Biochemist: The target, a metal-binding protein from Pseudomonadota, presents a site where aromatic side chains lie among lysines, beside a loop of small residues. How does a binder cover the greasy parts while satisfying the charges and exposed backbone?

The target sequence is: MEKGNYTAEDKEFMCITGKACNKSRLAELISFIKLNGYRKIGVAYCFSVKAFAEKLKEFFAAEGIDAVFVNCKESGLMGCELSPELSGASCDPKSQAQYLNAEQTDFNINFGLCLGHGILFQKYSVAPVTTLLVKDACHKHNIMENFV

The starting binder, a 74-residue miniprotein, is: GMSPEEILEALRELLDEVRAEGDPEFNELLMDVRDTLYFFELARKFLKVEDIEEMIAELREEYERIKRERRRRA

Computed backbone of the complex, before any changes:
């Protein structure tokens, strides 16, 4: 297997990655944002983590980070628009991505989207995406329990 | 306002109601209720009760909307 071919930009990104690591994930994220000089952060979040999204807003404001938050149901998409077997309000990860793209965010966060919605969000996001919060209700969101 | 115990009871009751429907068109709502319940159980001392009360009201409204939509199709 051949080594990756790194541009000058890729090398700078790897250096920043090294400077940001070795701390809590939230501290790592804040450091990473500041070191990269991202001006506008997008946060796509799930309804179920709304209370935590409010706390993340507070943390970003305290750090002087400009952020735009969008809930998974903000577009008003209804399940019946996607399939006759679906009903009620639907998550709309594609709309979340398109909204953040229109806001010209330079970095986006997947904040508790389910597996499939997270994939779709990442697919349509122009800006790079990281996942900050992963949910797994069967294990009270302790992912490691899947492997013991 | 609701006590933390009343919130847990309300979320568990809603979870049971939605689960009893046994119909795939409730699957997203079921996920939202279940995830909200377990996040509250995990971190209730860090969460504002008022935020969860609002979330319960939104979840109940969605449940009624889905039932109305199902009746309209019948």
């Amino acid at each position: 297997m051949e080594k990756g071919n790194y541009t000058a930009e890729d090398k700078e990104f790897m250096c920043i990655t090294g400077k940001a690591c070795n701390k809590s994930r939230l501290a790592e994220l804040i450091s990473f944002i500041k070191l990269n000089g991202y001006r506008k952060i997008g946060v796509a979040y799930c309804f179920s983590v709304k209370a935590f999204a409010e706390k993340l807003k507070e943390f970003f404001a305290a750090e002087g980070i400009d952020a735009v938050f969008v809930n998974c149901k903000e577009s008003g998409l209804m399940g019946c628009e996607l399939s006759p077997e679906l009903s009620g309000a639907s998550c709309d990860p594609k709309s979340q991505a398109q909204y953040l793209n229109a806001e010209q965010t330079d970095f986006n966060i997947n904040f508790g989207l389910c597996l499939g919605h997270g994939i779709l969000f990442q697919k349509y996001s122009v800006a790079p995406v990281t996942t900050l919060l992963v949910k797994d209700a069967c294990h009270k969101h302790n992912i490691m329990e899947n492997f013991v | 306002g609701m006590s933390p115990e009343e919130i847990l009871e309300a979320l568990r009751e809603l979870l049971d109601e939605v689960r009893a429907e046994g119909d795939p068109e409730f699957n997203e709502l079921l996920m939202d209720v279940r995830d909200t319940l377990y996040f509250f159980e995990l971190a209730r001392k860090f969460l504002k009760v008022e935020d969860i009360e609002e979330m319960i009201a939104e979840l109940r409204e969605e449940y009624e909307r889905i039932k109305r939509e199902r009746r309209r199709r019948a």

Structural biologist: It approaches with its second and third helices and the loop between them. The structures and binding effects are all computed, so they are plausible estimates, not measurements. Each trial mutates the binder and is compared with the working design, the best so far.

Biochemist: The first trial combines Glu25Leu and Asp51Val. Glu25 rests on target Ser87, and Asp51 grazes target Ala51. Does the pair disrupt association?

Structural biologist: No, it is predicted to promote association, and both mutations carry forward. Leu25 keeps the Ser87 contact, Val51 packs against Ala51, and binder Arg73 gains hydrogen bonds to the backbone of target Pro84 and Leu86. Nonpolar groups probably cost less to bury here than carboxylates.

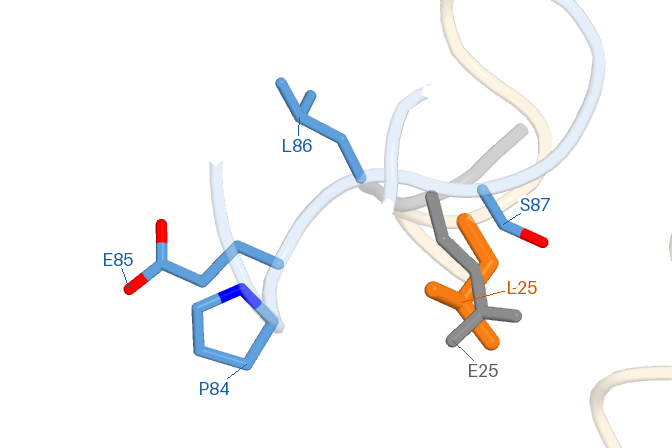
Glu25Leu beside target Pro84 to Ser87, with the old side chain gray, the new one orange and target residues blue. In every panel, a dashed line is a polar contact in that particular model; the discussion ignores those that don't recur across predictions.

Biochemist: Next come Tyr38Asp, Phe46Ile and Ile66Val. Tyr38 lies against target Ala137 and Lys140, Phe46 brushes target Lys55, and Ile66 meets target Ser87 and Gly88. Should these be avoided?

Structural biologist: No, they boost predicted binding and join the working design. All three smaller residues touch the target only lightly, and binder Asp35 loses its packing on target Lys135, so the contacts don't explain the gain.

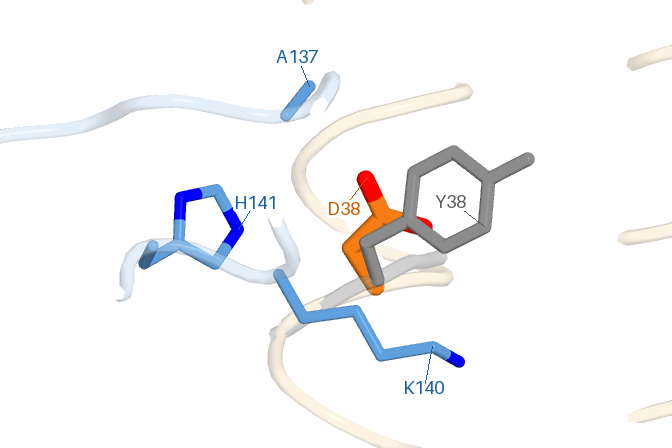
Tyr38Asp with target Ala137, Lys140 and His141.

Biochemist: Take Asp32Glu, Met55Ile and Val66Leu. Asp32 pairs with target Lys73 and touches target Phe47; Met55 covers target Phe47, Ser48 and Lys50; Val66 skims target Ser87 and Gly88. Stronger or weaker?

Structural biologist: Much weaker, by prediction. Glu32 keeps the salt bridge but leaves Phe47, Ile55 loses Ser48, and Leu66 packs on Ser87. Binder Phe39 and Glu62 each shed a contact too, suggesting that conservative swaps can together unsettle the fit.

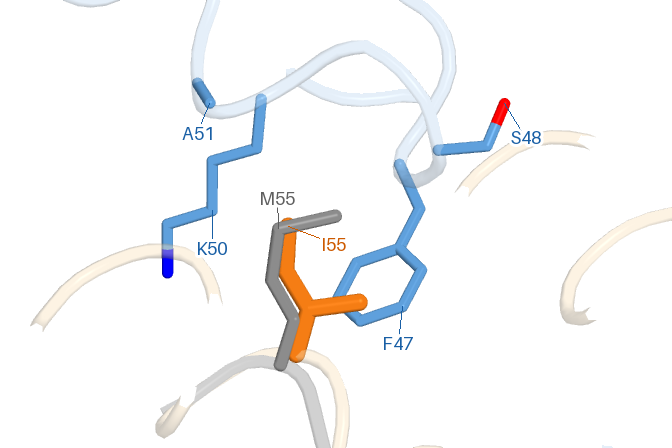
Met55Ile with target Phe47, Ser48, Lys50 and Ala51.

Biochemist: Phe39 nestles among target Val49, Phe52, Leu133, Lys135 and His141. Binder Glu58 touches target Phe47 and pairs with target Lys50. Any benefit from Phe39Arg with Glu58Lys?

Structural biologist: None; they are a severe predicted liability, leaving no reliable binding pose. One would put charge into a largely hydrophobic pocket, and the other would set lysine against lysine. Either could be responsible.

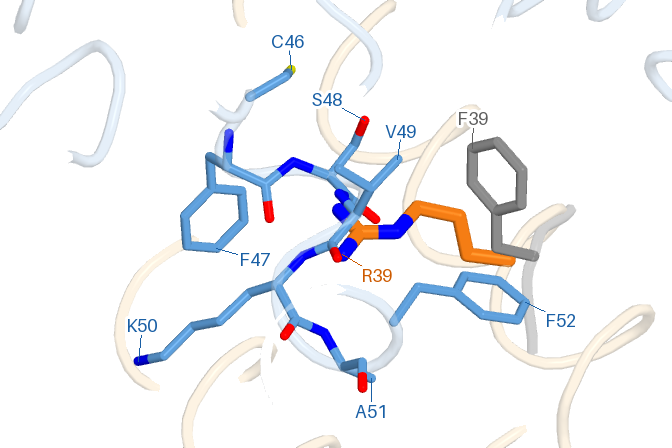
Phe39Arg, laid onto the earlier design's pose, with target Cys46 to Phe52.

Biochemist: Glu28 only just reaches target Cys91. Does Glu28Gln help, hurt or do neither?

Structural biologist: It is neutral in the model and isn't kept. Gln28 makes the same faint contact, so the charge seems to matter little at this edge.

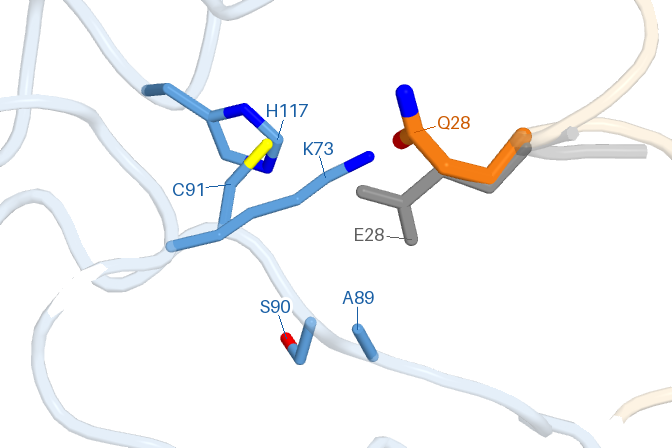
Glu28Gln near target Lys73, Cys91 and His117.

Biochemist: Now Glu28Gln, again by target Cys91, comes with Lys48Leu. Lys48, in the binder's loop, forms a salt bridge with target Glu58. Does this compromise binding?

Structural biologist: Yes, badly: the prediction no longer settles on a pose. Since Glu28Gln alone is neutral, Lys48Leu is the likely cause. Leucine cannot pair with the carboxylate, and that pairing may anchor the loop.

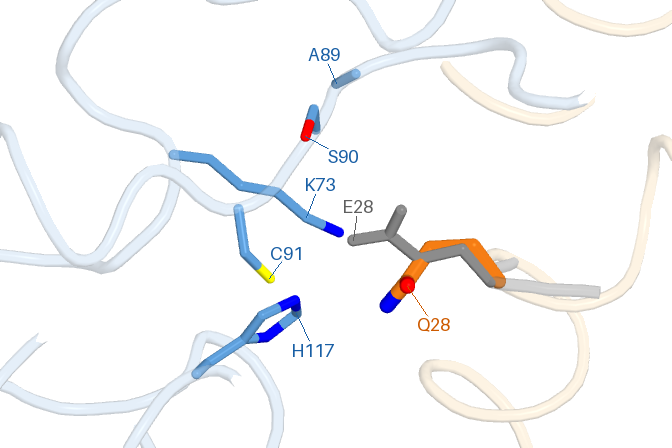
Glu28Gln with target Lys73, Ala89 to Cys91 and His117.

Biochemist: Consider Leu42Ala, Glu58Asp and Glu62Thr. Leu42 grazes target Lys140 and His141, and binder Glu58 bridges to target Lys50. Glu62 lies over target Gly88 and Ala89, hydrogen-bonding to the latter's backbone. Is association disrupted?

Structural biologist: Yes, predicted association suffers. Ala42 has no stable contact, Asp58 still touches target Phe47 but loses the salt bridge, and Thr62 loses the hydrogen bond. The shorter side chains apparently fall short of their partners, and a new bridge from binder Glu28 to target Lys73 doesn't compensate.

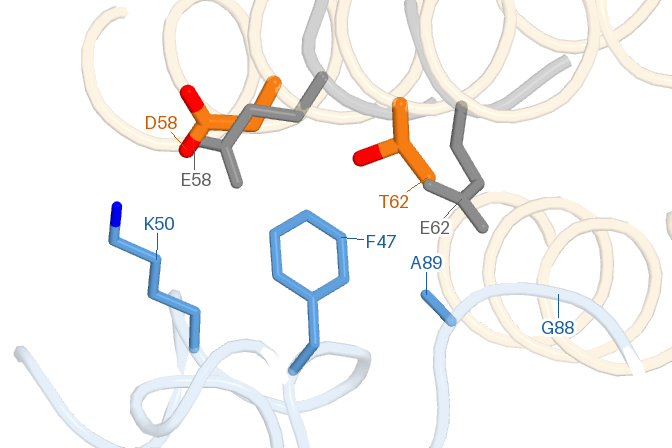
Glu58Asp and Glu62Thr with target Phe47, Lys50, Gly88 and Ala89.

Biochemist: What about Thr36His, Glu62Leu and Arg65Ile? Thr36 lightly touches target Phe47 and Ser48, Glu62 holds the target Ala89 backbone, and Arg65 skims target Met78 and Ala89. Should this set be avoided?

Structural biologist: Yes, predicted binding drops sharply, with no dependable pose. Leucine cannot accept the backbone hydrogen bond, and histidine may crowd Phe47, but the effects can't be separated.

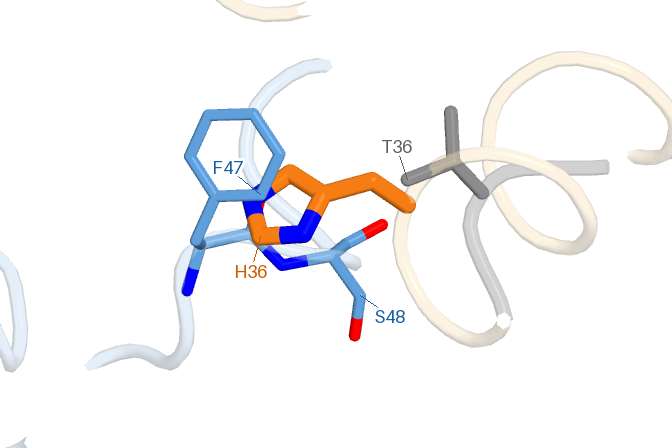
Thr36His, laid onto the earlier design's pose, with target Phe47 and Ser48.

Biochemist: Met55Leu comes alone, replacing the residue spread over target Phe47, Ser48 and Lys50. Is it predicted to strengthen or weaken binding?

Structural biologist: To weaken it greatly; the model cannot place the binder with confidence. Leucine is similarly greasy, so shape is the likelier problem. Its branched chain may not follow the path of a slender methionine.

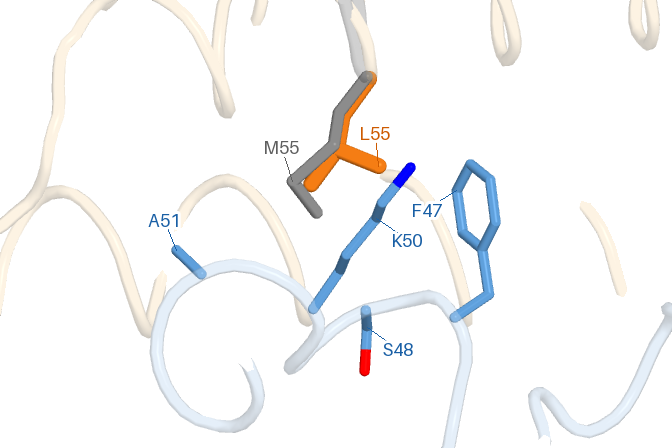
Met55Leu with target Phe47, Ser48, Lys50 and Ala51.

Biochemist: Leu25 packs on target Ser87 and bonds to it through backbone. Asp38 brushes target Ala137 and His141, and Val51 meets target Lys50, Ala51 and Glu54. Any benefit from Leu25Ser, Asp38Tyr and Val51Ile?

Structural biologist: No predicted benefit or harm, so the working design stands. Ser25 loosens its hold on Ser87, Tyr38 packs on Ala137, and Ile51 keeps valine's partners. These positions may be tolerant, or gains and losses may cancel.

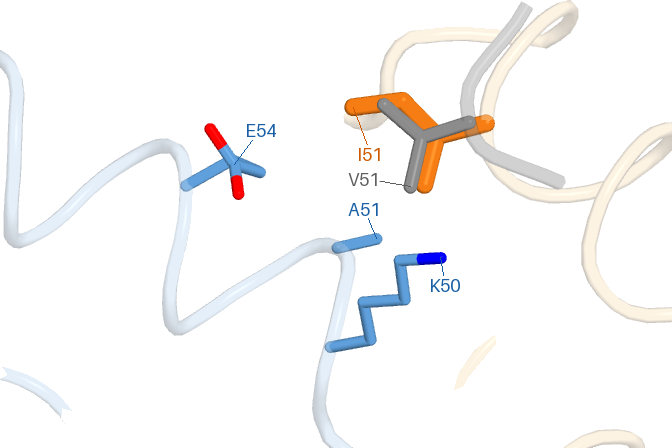
Val51Ile with target Lys50, Ala51 and Glu54.

Biochemist: Ala43 sits against target Phe52. How would you rate Ala43Gly?

Structural biologist: It helps greatly in the prediction and carries forward. Gly43 hardly touches Phe52, while binder Ile52 gains packing on target Ala51 and binder Asp32 leaves target Phe47. Removing the methyl group may let the binder settle better around the Phe52 ring, even though glycine usually destabilizes a helix.

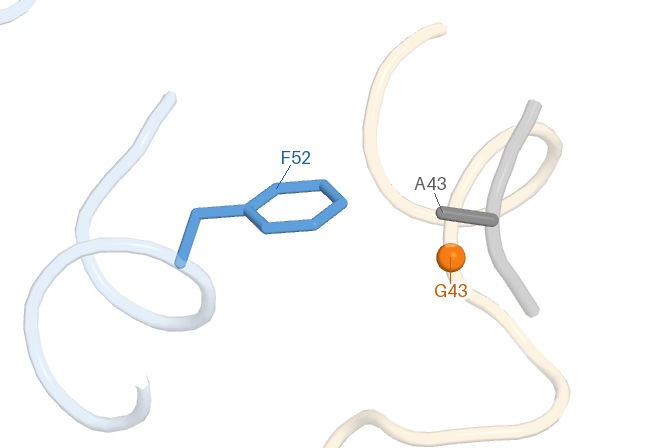
Ala43Gly with target Phe52.

Biochemist: Next are Asp35Gln, Asp38Tyr and Phe39Ile. Asp35 pairs with target Lys135, Asp38 now hydrogen-bonds to target His141, and Phe39 fills its pocket. Do they compromise binding relative to the working design?

Structural biologist: Yes, heavily, according to the model. Gln35 trades the salt bridge for hydrogen bonds to target Ser48 and Lys135, and Tyr38 leaves His141 for target Ala137. Ile39 keeps target Val49 and Phe52 but misses Leu133, Lys135 and His141. An underfilled pocket and a lost charge pair are both plausible causes.

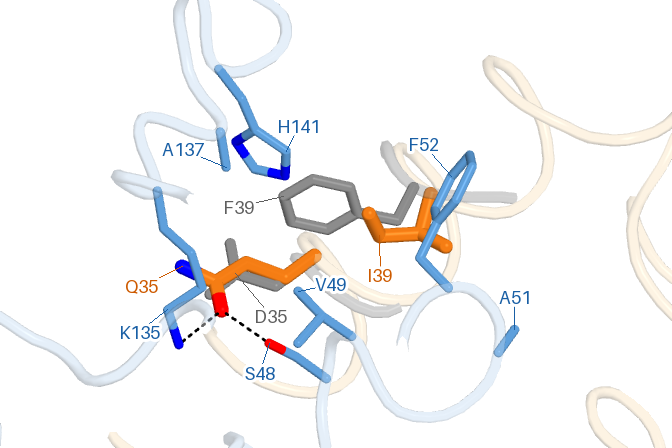
Phe39Ile and Asp35Gln with target Ser48, Val49, Phe52, Lys135 and His141.

Biochemist: Binder Leu47 packs on target Ala51 and Phe52, Glu62 binds the target Ala89 backbone, and Arg65 grazes target Met78. Do Leu47Phe, Glu62Arg and Arg65Gln disrupt association?

Structural biologist: Yes, predicted association is badly disrupted. The new phenylalanine keeps leucine's partners and Gln65 packs on Met78, but Arg62 gives up the backbone bond and lands beside target Lys73. Repulsion between those positive charges is a reasonable suspect, though untested alone.

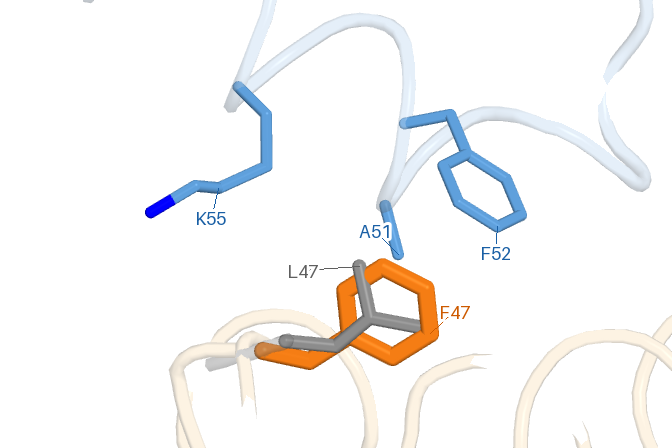
Leu47Phe with target Ala51, Phe52 and Lys55.

Biochemist: Back to Met55, lying across target Phe47, Ser48 and Lys50. Should Met55Phe be avoided?

Structural biologist: Yes, modelled binding falls steeply. The ring reaches Phe47 and Ser48 but not Lys50, and binder Val51 loses target Lys50 and Glu54. A rigid, bulky group probably pushes this stretch of helix away.

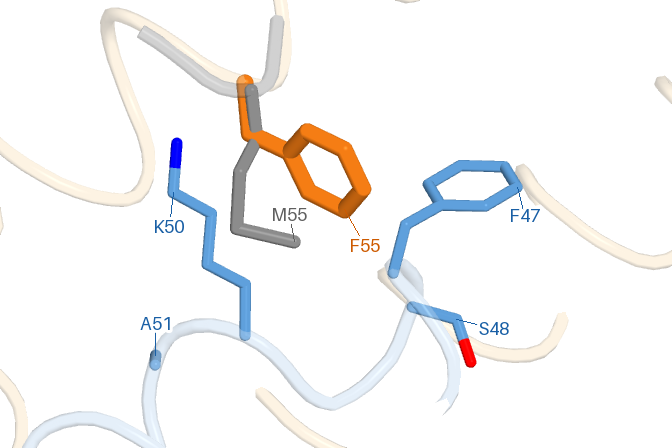
Met55Phe with target Phe47, Ser48, Lys50 and Ala51.

Biochemist: Ile46 makes a backbone hydrogen bond to target Lys55. Does Ile46Val strengthen or weaken binding?

Structural biologist: Neither; predicted binding stays about the same, and isoleucine remains. Val46 only brushes Lys55, which suggests that this contact contributes little.

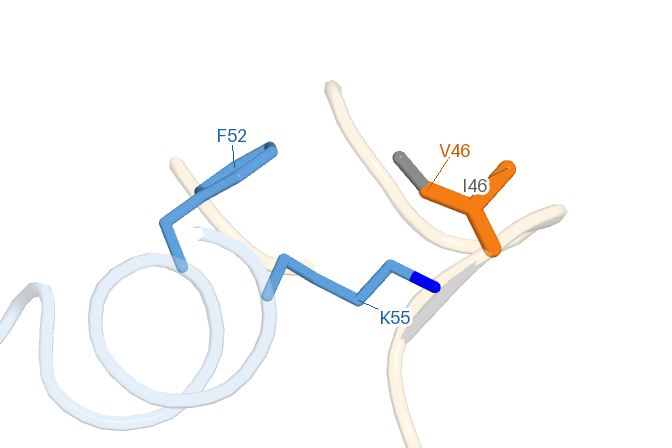
Ile46Val with target Phe52 and Lys55.

Biochemist: Now Lys45Gly, Met55Gln and Glu62Asp. Lys45 has no lasting target contact, Met55 covers target Phe47, Ser48 and Lys50, and Glu62 holds target Gly88 and Ala89. Any benefit?

Structural biologist: Yes, a predicted benefit, and all three are adopted. Gly45 stays clear of the target, Asp62 preserves glutamate's contacts, and Gln55 both packs on Phe47 and hydrogen-bonds to its backbone. Glutamine is slender like methionine, which may be why it fits where isoleucine, leucine and phenylalanine seem not to. Neighboring contacts shift too, so no one mutation gets the credit.

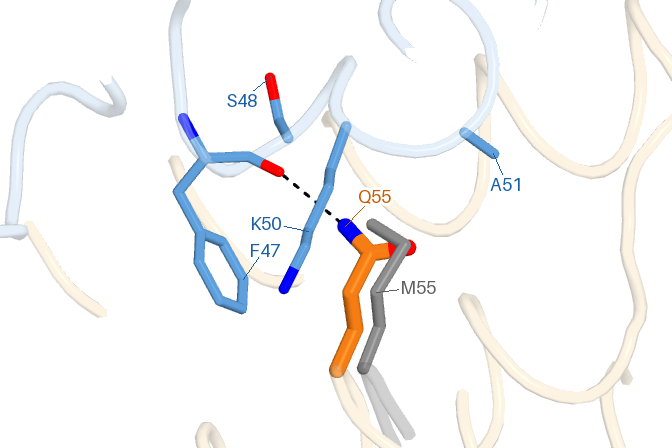
Met55Gln with target Phe47, Ser48, Lys50 and Ala51.

Biochemist: Arg34 rests on target Ala137, and Glu69 hydrogen-bonds to target Ser87 and the Gly88 backbone. How do Arg34His and Glu69Lys rate?

Structural biologist: They hurt predicted binding. His34 still meets Ala137, but Lys69 switches to the backbone of target Pro84 and Leu86, and binder Arg73 loses its bonds there. Lysine seems to displace arginine while abandoning glutamate's partners.

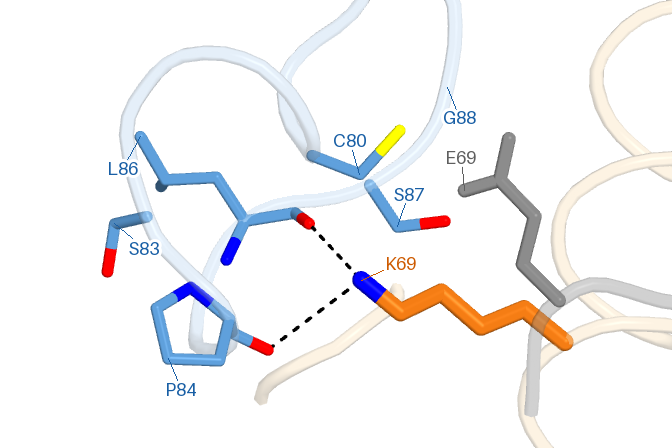
Glu69Lys with target Pro84, Leu86, Ser87 and Gly88.

Biochemist: In this working design, Glu28 skims target Leu86, Ala89 and Ser90. Does Glu28Gln compromise binding here?

Structural biologist: No, it matches the working design in the prediction and isn't adopted. Gln28 makes only a glancing contact with target His117, again suggesting a peripheral position.

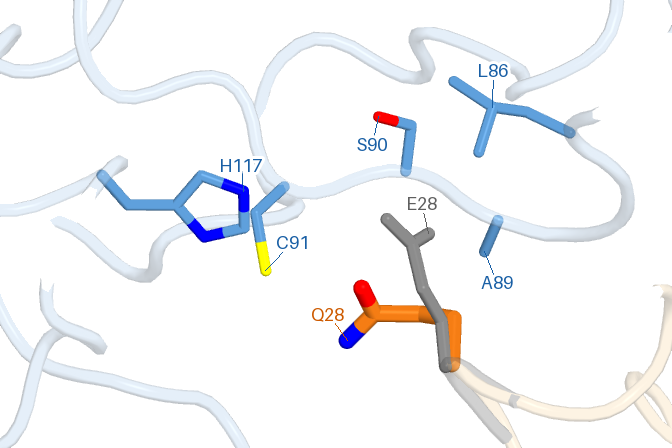
Glu28Gln with target Leu86, Ala89, Ser90 and His117.

Biochemist: Suppose Asn27Asp and Leu30Glu accompany Glu28Gln. Asn27 and Leu30 have no persistent target contacts, and Glu28 has only those faint ones. Is association disrupted?

Structural biologist: No, predicted association is unaffected. Asp27 and Glu30 stay off the target, and Gln28 grazes target Cys91 and His117. Binder Glu54 gains a salt bridge to target Lys50, without evident advantage, so the working design stands.

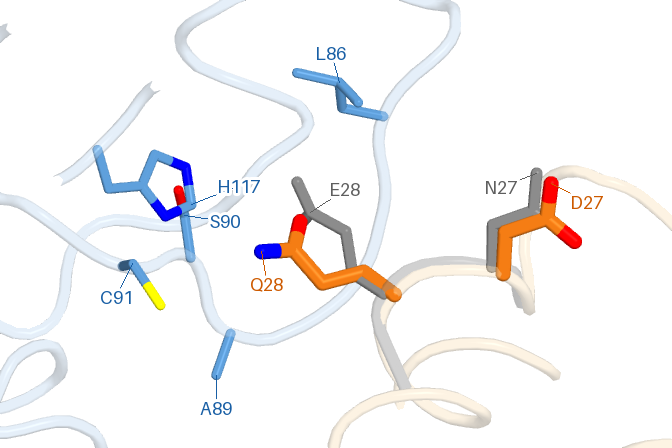
Glu28Gln and Asn27Asp with target Leu86, Ala89 to Cys91 and His117.

Biochemist: Which design is best overall?

Structural biologist: The one carrying Glu25Leu, Tyr38Asp, Ala43Gly, Lys45Gly, Phe46Ile, Asp51Val, Met55Gln, Glu62Asp and Ile66Val. It is predicted to bind far better than the start, with a confidently modelled interface.

Its sequence is: GMSPEEILEALRELLDEVRAEGDPLFNELLMDVRDTLDFFELGRGILKVEVIEEQIAELREDYERVKRERRRRA

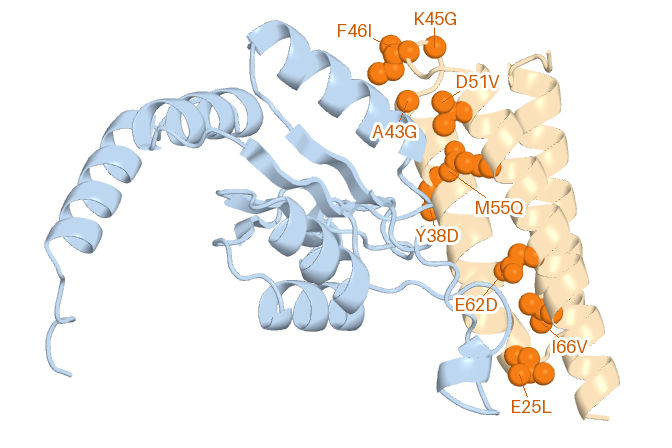
The whole final complex, with the target pale blue, the binder pale orange and side chains that differ from the start as orange spheres.

Biochemist: So what does this target want from a binder?

Structural biologist: The predictions favor a closely fitted hydrophobic center. Binder Phe39 fills the pocket lined by target Val49, Phe52 and Leu133, binder Leu47 and Val51 cover target Ala51, and glycine at binder position 43 leaves room for target Phe52. Against target Phe47, they favor a slender, flexible residue at binder position 55, glutamine or methionine, with binder Glu58 and Leu59 alongside.

Around that center, they favor complementary charges: binder Asp32 and Asp35 facing target Lys73 and Lys135, and binder Lys48 facing target Glu58. The target loop from Pro84 to Ala89 suits hydrogen-bonding partners, namely acids at binder positions 62 and 69 and arginine at 73. Binder positions 27, 28, 30 and 46 tolerate the changes tried.

The clearest things to avoid are leucine or phenylalanine at binder position 55 and loss of the Lys48 salt bridge. On evidence from combined mutations only, the predictions also disfavor shrinking or charging Phe39, and placing positive side chains at binder positions 58, 62 or 69.